# Side-chain changes in a minibinder for DivK

The target was the bacterial polar-differentiation response regulator DivK.

Target sequence: MAKILIVEDNDMNLDMLSRRLQRKGYETASARDGQAGVEQALSDKPDLILMDMSLPVIDGWEATRQIKANPDTKTIPVVALTAHAMQSDRDKAMEAGCDEFYTKPIELPGLLEIIKKLLDG

Starting binder: QEEADEAYRIAKELMYEYAGNDPFYRRYFRYLERLYRKGEYDEFLEFLKGVIEMIIEEEAEERLNR

In silico complex, binder last:
């Protein structure tokens, strides 16, 4: 059973996404800010991270950079969740080291396809 | 605003249909009402879309499983 860490500061968005992923057979873990996300990536060693980019304390771009800079967590795939599909957001994702980029609002079939791709690879 | 007002009317109907003994849906609809009353219309519409999609997914799953 693959474990997905969801980093999201909105409790209701986090709860809904977690429930939807659990119904699809994933185990989920949660972090509510970028710093907590970095720490849980190290302690929980999830199989994949869904990183909301608009996070308090440190943002998702910085959290991703820290995860990818640490040899203990750098191999964990990170999917950037962002509100905008602009090229600058894609560039930010690539510069931070994200493995995939996904534009909100979340449509679960598309997100699941990305998750399966990254977990299989 | 007008899109959000129509969506709110739909959300209330869905609440009556789905918020009975399911604590997850009850929490979601309470949050939706709070967003609407605060005028957070973009967030309201986005979250409502997610709730509707989740309902559709769960109903489809139940029909297959009987």
């Amino acid at each position: 059973m693959a474990k997905i860490l969801i980093v999201e500061d909105n409790d209701m968005n986090l709860d809904m996404l977690s429930r939807r992923l659990q119904r699809k057979g994933y185990e989920t873990a949660s972090a509510r800010d970028g710093q907590a996300g970095v720490e849980q990536a190290l302690s929980d060693k999830p199989d994949l991270i869904l990183m909301d980019m608009s996070l308090p304390v440190i943002d998702g771009w910085e959290a991703t950079r820290q995860i990818k800079a640490n040899p203990d967590t750098k191999t964990i795939p990170v999917v950037a969740l962002t509100a905008h599909a602009m090229q600058s957001d894609r560039d930010k994702a690539m510069e931070a080291g994200c493995d995939e980029f996904y534009t909100k609002p979340i449509e679960l079939p598309g997100l699941l396809e990305i998750i399966k791709k990254l977990l299989d690879g | 605003q007008e899109e959000a007002d129509e969506a709110y009317r739909i959300a209330k109907e869905l609440m009556y249909e789905y918020a009975g003994n399911d604590p997850f849906y009850r929490r979601y609809f309470r949050y939706l009402e709070r967003l609407y009353r605060k005028g957070e219309y973009d967030e309201f519409l986005e979250f409502l879309k997610g709730v509707i999609e989740m309902i559709i997914e769960e109903e489809a799953e139940e029909r297959l499983n009987r």

All structures and binding effects here were predicted, not measured, and may be mistaken.

## D22E, Y28F, Y31Q and M54L

In the starting binder, Tyr28 hydrogen-bonded to DivK's Asp15 and lay against its Met12 and Met16. Tyr31 touched the target's Asn10 and Met12, Met54 met its Met16 and Arg20, and Asp22 had no steady partner. Changing all four brought a large predicted loss. No reliable complex emerged, though removing both tyrosine hydroxyls may have cost hydrogen bonds.

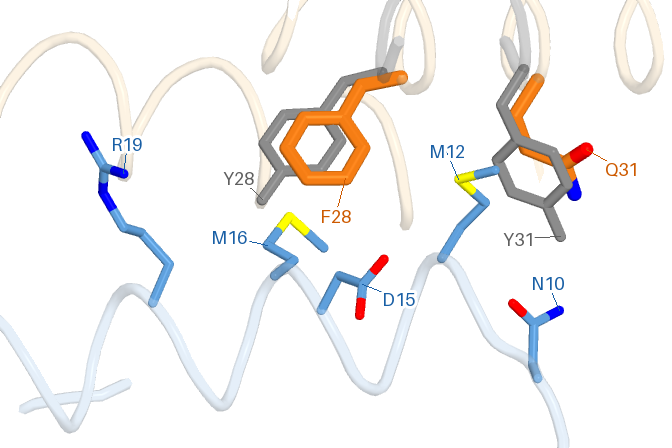
Y28F and Y31Q near DivK's Asn10, Met12 and Asp15, with old side chains gray, new ones orange and target residues blue. These views use one predicted model apiece and draw its polar contacts as dashes; the text follows the consensus of the predictions, so the two can differ.

## Y28H, G50E, E53D and M54A

Besides Tyr28 and Met54, this candidate changed Gly50, which grazed DivK's Met16 and Arg20, and Glu53, which paired with that arginine. Predicted binding was essentially unchanged, and the starting design remained the running best. His28 hydrogen-bonded to the target's Met12 backbone, but Asp53 lost the salt bridge and Ala54 no longer reached Met16. Gains and losses may have cancelled.

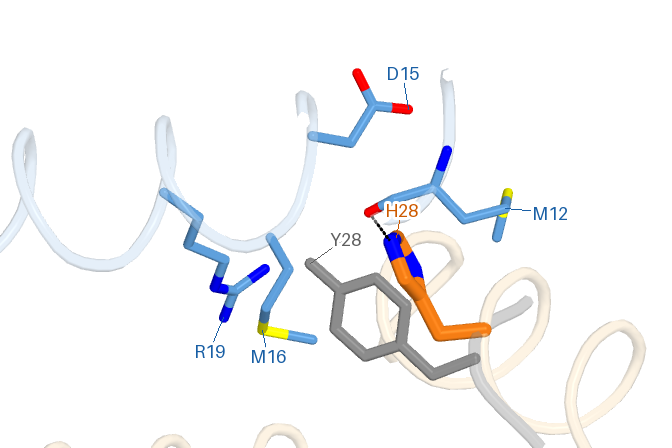
Y28H beside DivK's Met12, Asp15 and Met16.

## R27K, K49E, E53I and E58P

The binder's Arg27, Lys49, Glu53 and Glu58 formed salt bridges with DivK's Asp15, Glu107, Arg20 and Arg23, respectively. Predicted affinity decreased when they were replaced. The candidate's placement was uncertain, but three of those charge pairs were no longer possible, and proline could have distorted the third helix.

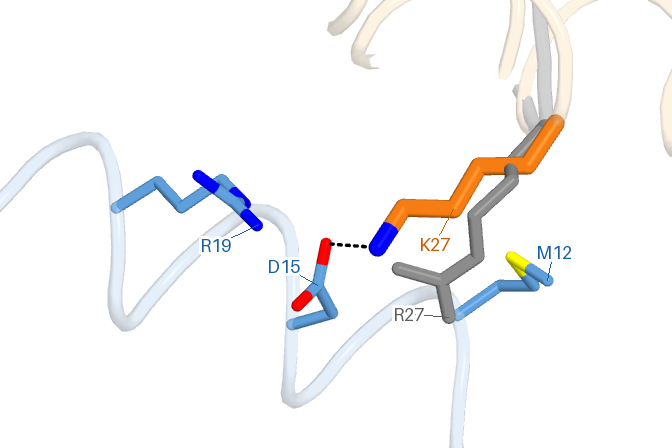
R27K near DivK's Met12, Asp15 and Arg19.

## E46T and G50E

Both positions lay on the binder's third helix, where Glu46 rested on DivK's Pro105 and Gly50 made only glancing contact. The modelled interaction got stronger, making this the running best.

Thr46 kept the proline contact. Glu50 packed against the target's Met16, Pro105 and Ile106 and hydrogen-bonded to the Ile106 backbone, while the binder's Glu53 lost its salt bridge. Filling the space beside glycine plausibly helped. However, Glu50 had made little contact in the earlier candidate, so its fit seemed to depend on the accompanying changes.

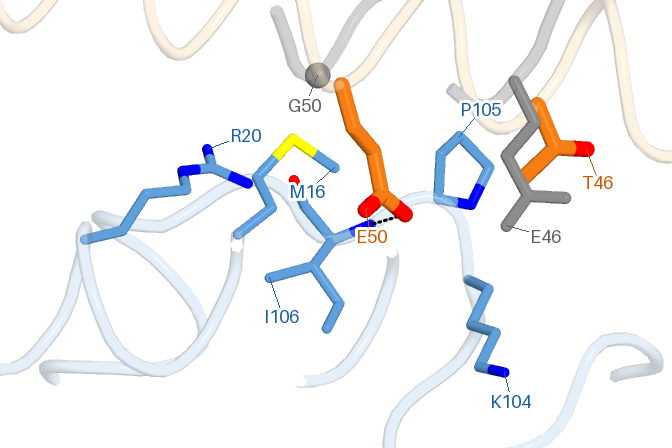
G50E and E46T beside DivK's Met16, Pro105 and Ile106.

## F24Y, Y25H, E43F and E50R

The binder's Phe24 lay against DivK's Arg19, which Tyr25 just brushed. Glu43 hydrogen-bonded to the target's Asn10, and Glu50 to its Ile106 backbone. The four changes were predicted to impair binding severely and left no dependable pose. Arginine at binder position 50 may have been unable to replace the carboxylate as a hydrogen-bond acceptor.

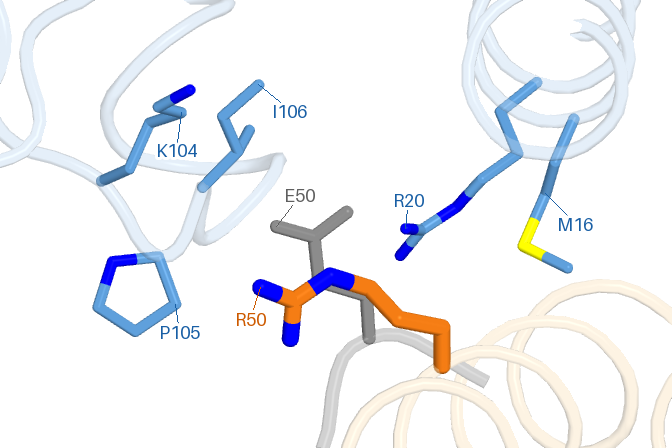
E50R near DivK's Met16, Arg20 and Ile106.

## Y16R, R27K, V51F and I55V

The binder's Arg27 touched DivK's Met12 and paired with its Asp15, while Val51 skimmed its Met16. Binder residues Tyr16 and Ile55 had no lasting target contacts. Predicted affinity increased, and all four changes were carried forward.

Lys27 preserved both of arginine's interactions, Phe51 still made only light contact, and the binder's Tyr28 added packing against the target's Asp15. These small differences did not clearly explain the gain.

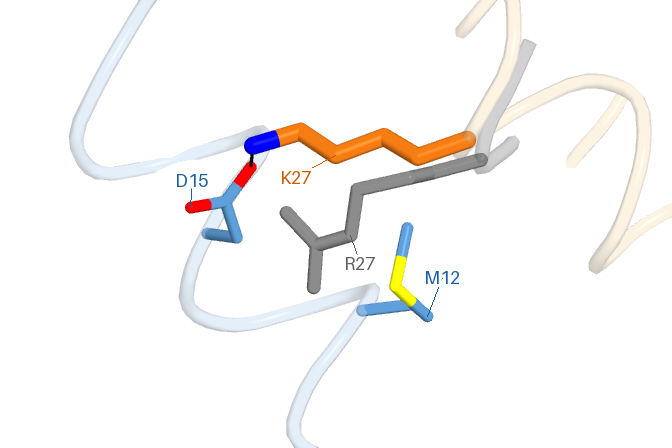
R27K beside DivK's Met12 and Asp15.

## G20K, Y28H, L32V and E53D

Tyr28, on the binder's second helix, contacted DivK's Met12, Asp15 and Met16. Glu53 by now only grazed the target's Arg20, and Gly20 and Leu32 had no steady partners. Predicted binding was improved, so this candidate became the running best.

His28 packed on the target's Met12 and hydrogen-bonded to its backbone. The binder's Phe24 gained contact with Asp15 and Phe51 settled against Met16, although Lys49 lost its bridge to DivK's Glu107. The smaller ring at position 28 may have let its neighbours fit more closely.

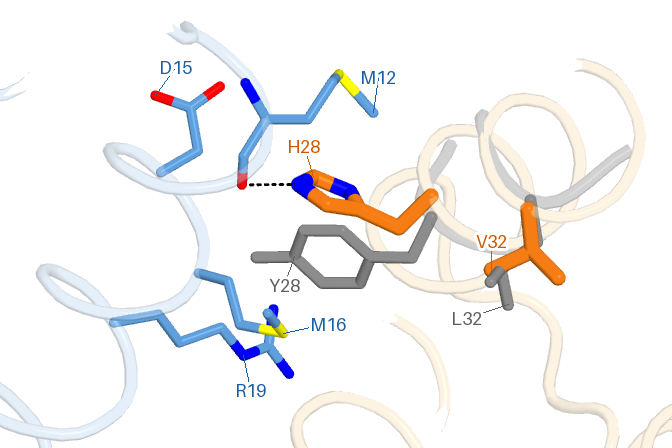
Y28H and L32V near DivK's Met12, Asp15 and Met16.

## Y31W, T46I, F51E and M54V

The binder's Tyr31 hydrogen-bonded to DivK's Asn10, Thr46 touched its Pro105, and Phe51 and Met54 both covered its Met16. With these replaced, predicted affinity fell sharply and no convincing complex formed. Putting a charge and a shorter side chain beside the nonpolar methionine probably spoiled the packing, though the other changes could also have contributed.

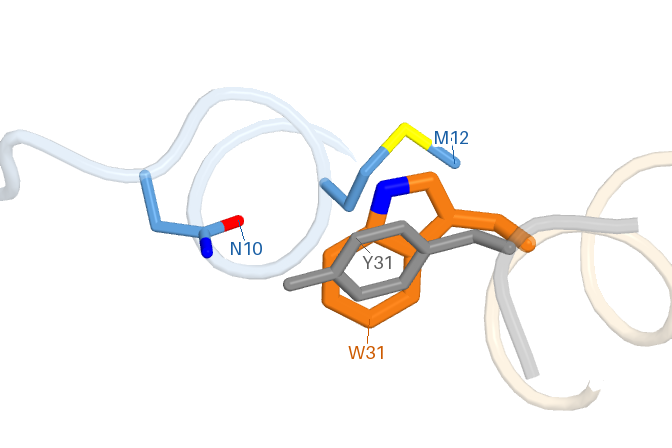
Y31W laid onto the earlier design's pose, near DivK's Asn10 and Met12.

## D22E and E58R

Asp22, in a binder loop, now formed a salt bridge with DivK's Arg19, and Glu58 bridged its Arg19 and Arg23. The result was a large predicted loss. Glu22 made no steady contact despite keeping the charge, suggesting that length mattered. Arg58 still packed on the target's Arg23, but probably turned attraction into repulsion.

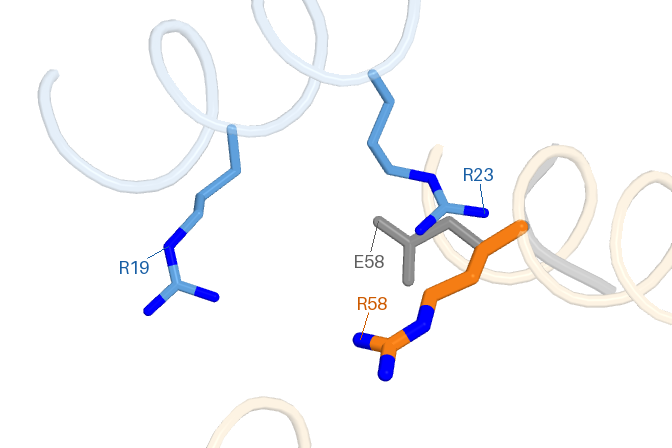
E58R beside DivK's Arg19 and Arg23.

## E2P, E6R, Y8L and E59A

Glu2, Glu6 and Tyr8 sat on the binder's first helix and Glu59 on its third, all without steady target contacts. The changes were predicted to improve binding and entered the running best. None of the new residues engaged DivK either, so contacts did not account for the result. An effect on the binder's fold or overall charge was possible.

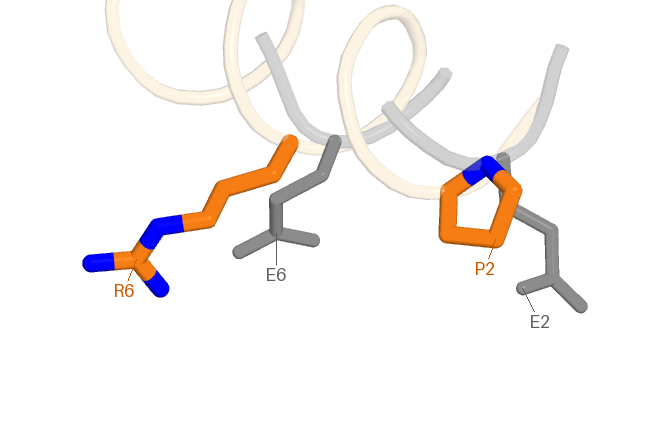
E2P and E6R, with no target residue close enough to be drawn.

## E58Q and E61Q

The binder's Glu58 paired with DivK's Arg19 and Arg23, and Glu61 with its Arg23 and Lys24. The modelled interaction got weaker when both became glutamine. Gln58 still hydrogen-bonded to Arg19 and packed on Arg23, whereas Gln61 lost its partners. Because glutamine is close to glutamate in shape, the result pointed to a need for negative charge at one or both positions.

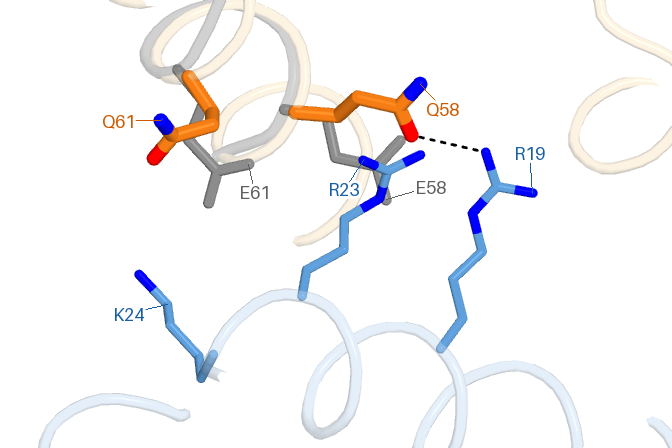
E58Q and E61Q near DivK's Arg19, Arg23 and Lys24.

## D22A, H28Y, F47V and E57Y

The binder's Asp22 and Glu57 paired with DivK's Arg19 and Arg20, respectively. His28 touched the target's Met12, and Phe47 spanned its Met12, Asn13 and Met16. Predicted binding was greatly reduced.

Tyr28 recovered its former contacts, and Tyr57 reached DivK's Lys24, Leu108 and Pro109. However, Ala22 lost its partner, Val47 hardly reached the surface, and Glu50 left the target's Met16. The new contacts apparently could not offset the lost central packing and charge pairs.

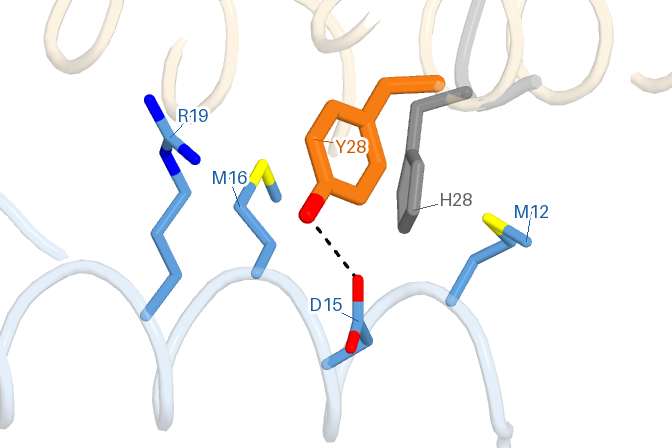
H28Y beside DivK's Met12, Asp15 and Met16.

## D22S, E33K, I52V and M54A

The binder's Asp22 paired with DivK's Arg19, and Met54 lay on its Met16 and Arg20, while Glu33 and Ile52 had no steady partners. Predicted affinity decreased. Ser22 lost the bridge, and both Ala54 and Glu50 lost contact with the target's Met16, although Tyr25 and His28 gained it. Since M54A had been tolerated in another combination, the lost salt bridge was perhaps the likelier cause.

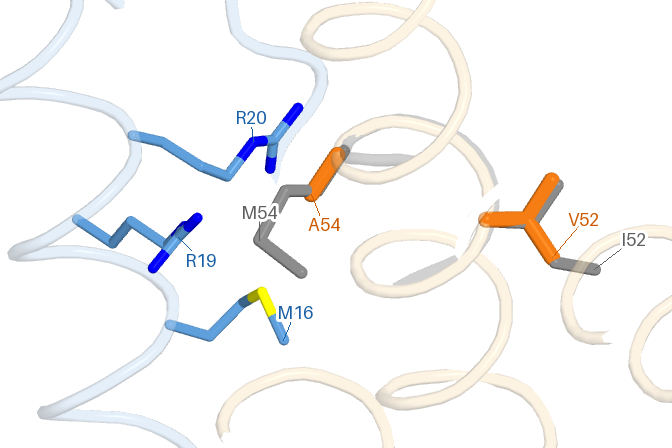
M54A and I52V near DivK's Met16, Arg19 and Arg20.

## D22K, F24D, K49Q and E50W

The binder's Asp22 and Phe24 both engaged DivK's Arg19, Lys49 rested on its Pro105, and Glu50 bonded to its Ile106 backbone. The modelled interaction became much weaker.

Asp24 took over the salt bridge, and Trp50 packed on the target's Met16, Leu17 and Ile106. Yet the backbone hydrogen bond vanished, and binder positions 46, 49 and 50 all lost Pro105. Added bulk seemed a poor substitute for that hold on the target's loop.

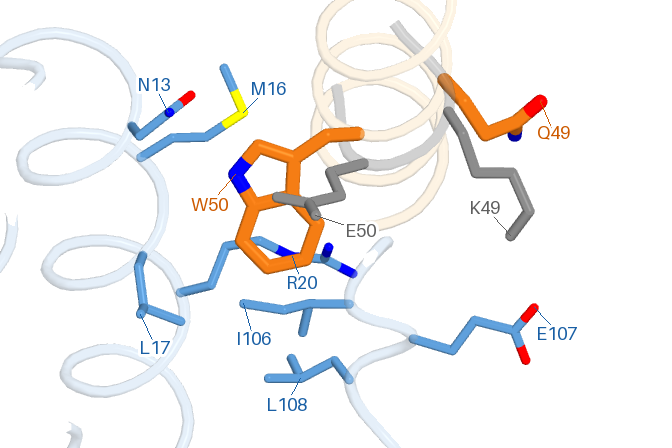
E50W and K49Q near DivK's Met16, Leu17 and Ile106.

## K27L, Y31W, E50D and E58A

The binder's Lys27 paired with DivK's Asp15, and Glu58 with its Arg19 and Arg23. Tyr31 and Glu50 hydrogen-bonded to the target's Asn10 and Ile106, respectively. A large predicted loss followed, with no trustworthy pose. Leucine and alanine could not form salt bridges, and Asp50 may have been too short to reach the target's backbone.

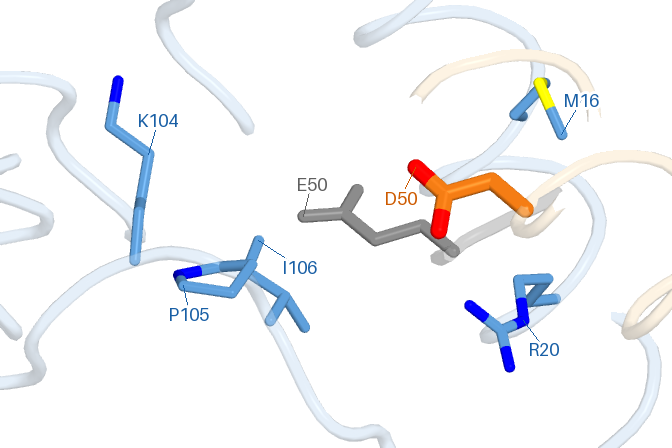
E50D near DivK's Met16, Pro105 and Ile106.

## K27Y, H28N, F51Y and E58L

The binder's Lys27 and His28 lay against DivK's Met12, and Phe51 against its Met16. Lys27 and Glu58 also held their salt bridges. Predicted affinity dropped steeply, and the binding arrangement was unresolved. Removing both charges was again a plausible cause, though the four changes could not be separated.

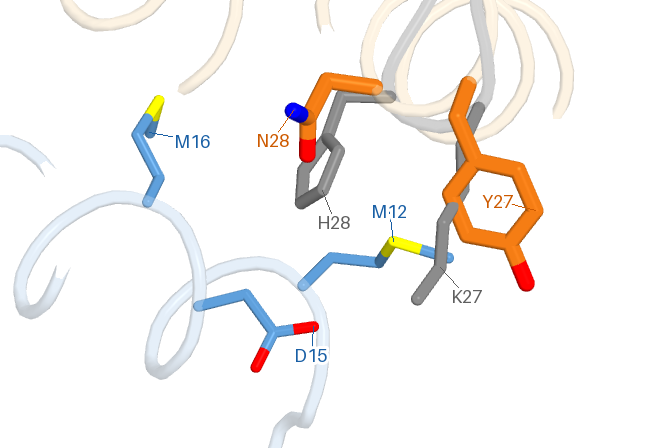
K27Y and H28N laid onto the earlier design's pose, near DivK's Met12, Asp15 and Met16.

## What the predictions favored

The best design combined E46T and G50E; Y16R, R27K, V51F and I55V; G20K, Y28H, L32V and E53D; and E2P, E6R, Y8L and E59A. Its interface was modelled with confidence, and its predicted binding was far stronger than the starting design's.

Final binder: QPEADRALRIAKELMREYAKNDPFYRKHFRYVERLYRKGEYDEFLTFLKEFIDMVIEEAAEERLNR

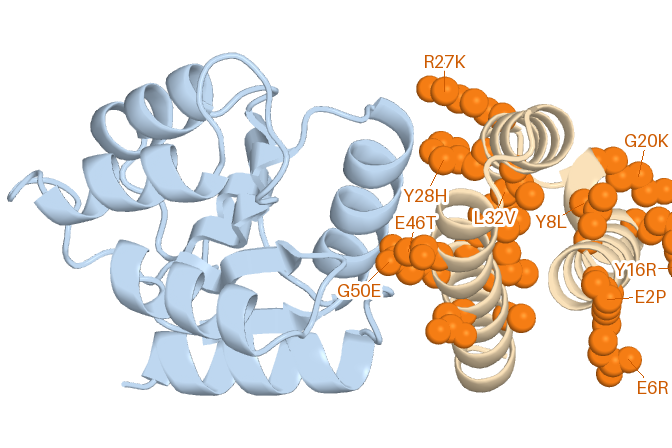
The final complex, with DivK pale blue, the binder pale orange and side chains that differ from the start as orange spheres.

Because changes came in groups, the preferences at individual positions remained inferences. The predictions favored covering DivK's Met12 and Met16 with rings and nonpolar side chains, supplied by the binder's His28, Tyr31, Phe47, Phe51 and Met54. Tyr31 also offered a hydrogen bond to the target's Asn10. At the target's Pro105–Ile106 loop, they favored packing from Thr46 and Lys49, together with a glutamate at binder position 50 to reach the backbone.

Around this patch, the models favored complementary charge. The binder's Lys27 met DivK's Asp15, next to the packing contact from Phe24. The binder's Asp22, Glu57, Glu58 and Glu61 faced the basic stretch formed by the target's Arg19, Arg20, Arg23 and Lys24.

The predictions argued against neutralizing or reversing those charges, shrinking Phe47, or making position 51 more polar. Every candidate that replaced the binder's Asp22, Tyr31, Glu50 or Glu58 had reduced predicted binding, even when the new residue at 22 or 50 was the other acidic one.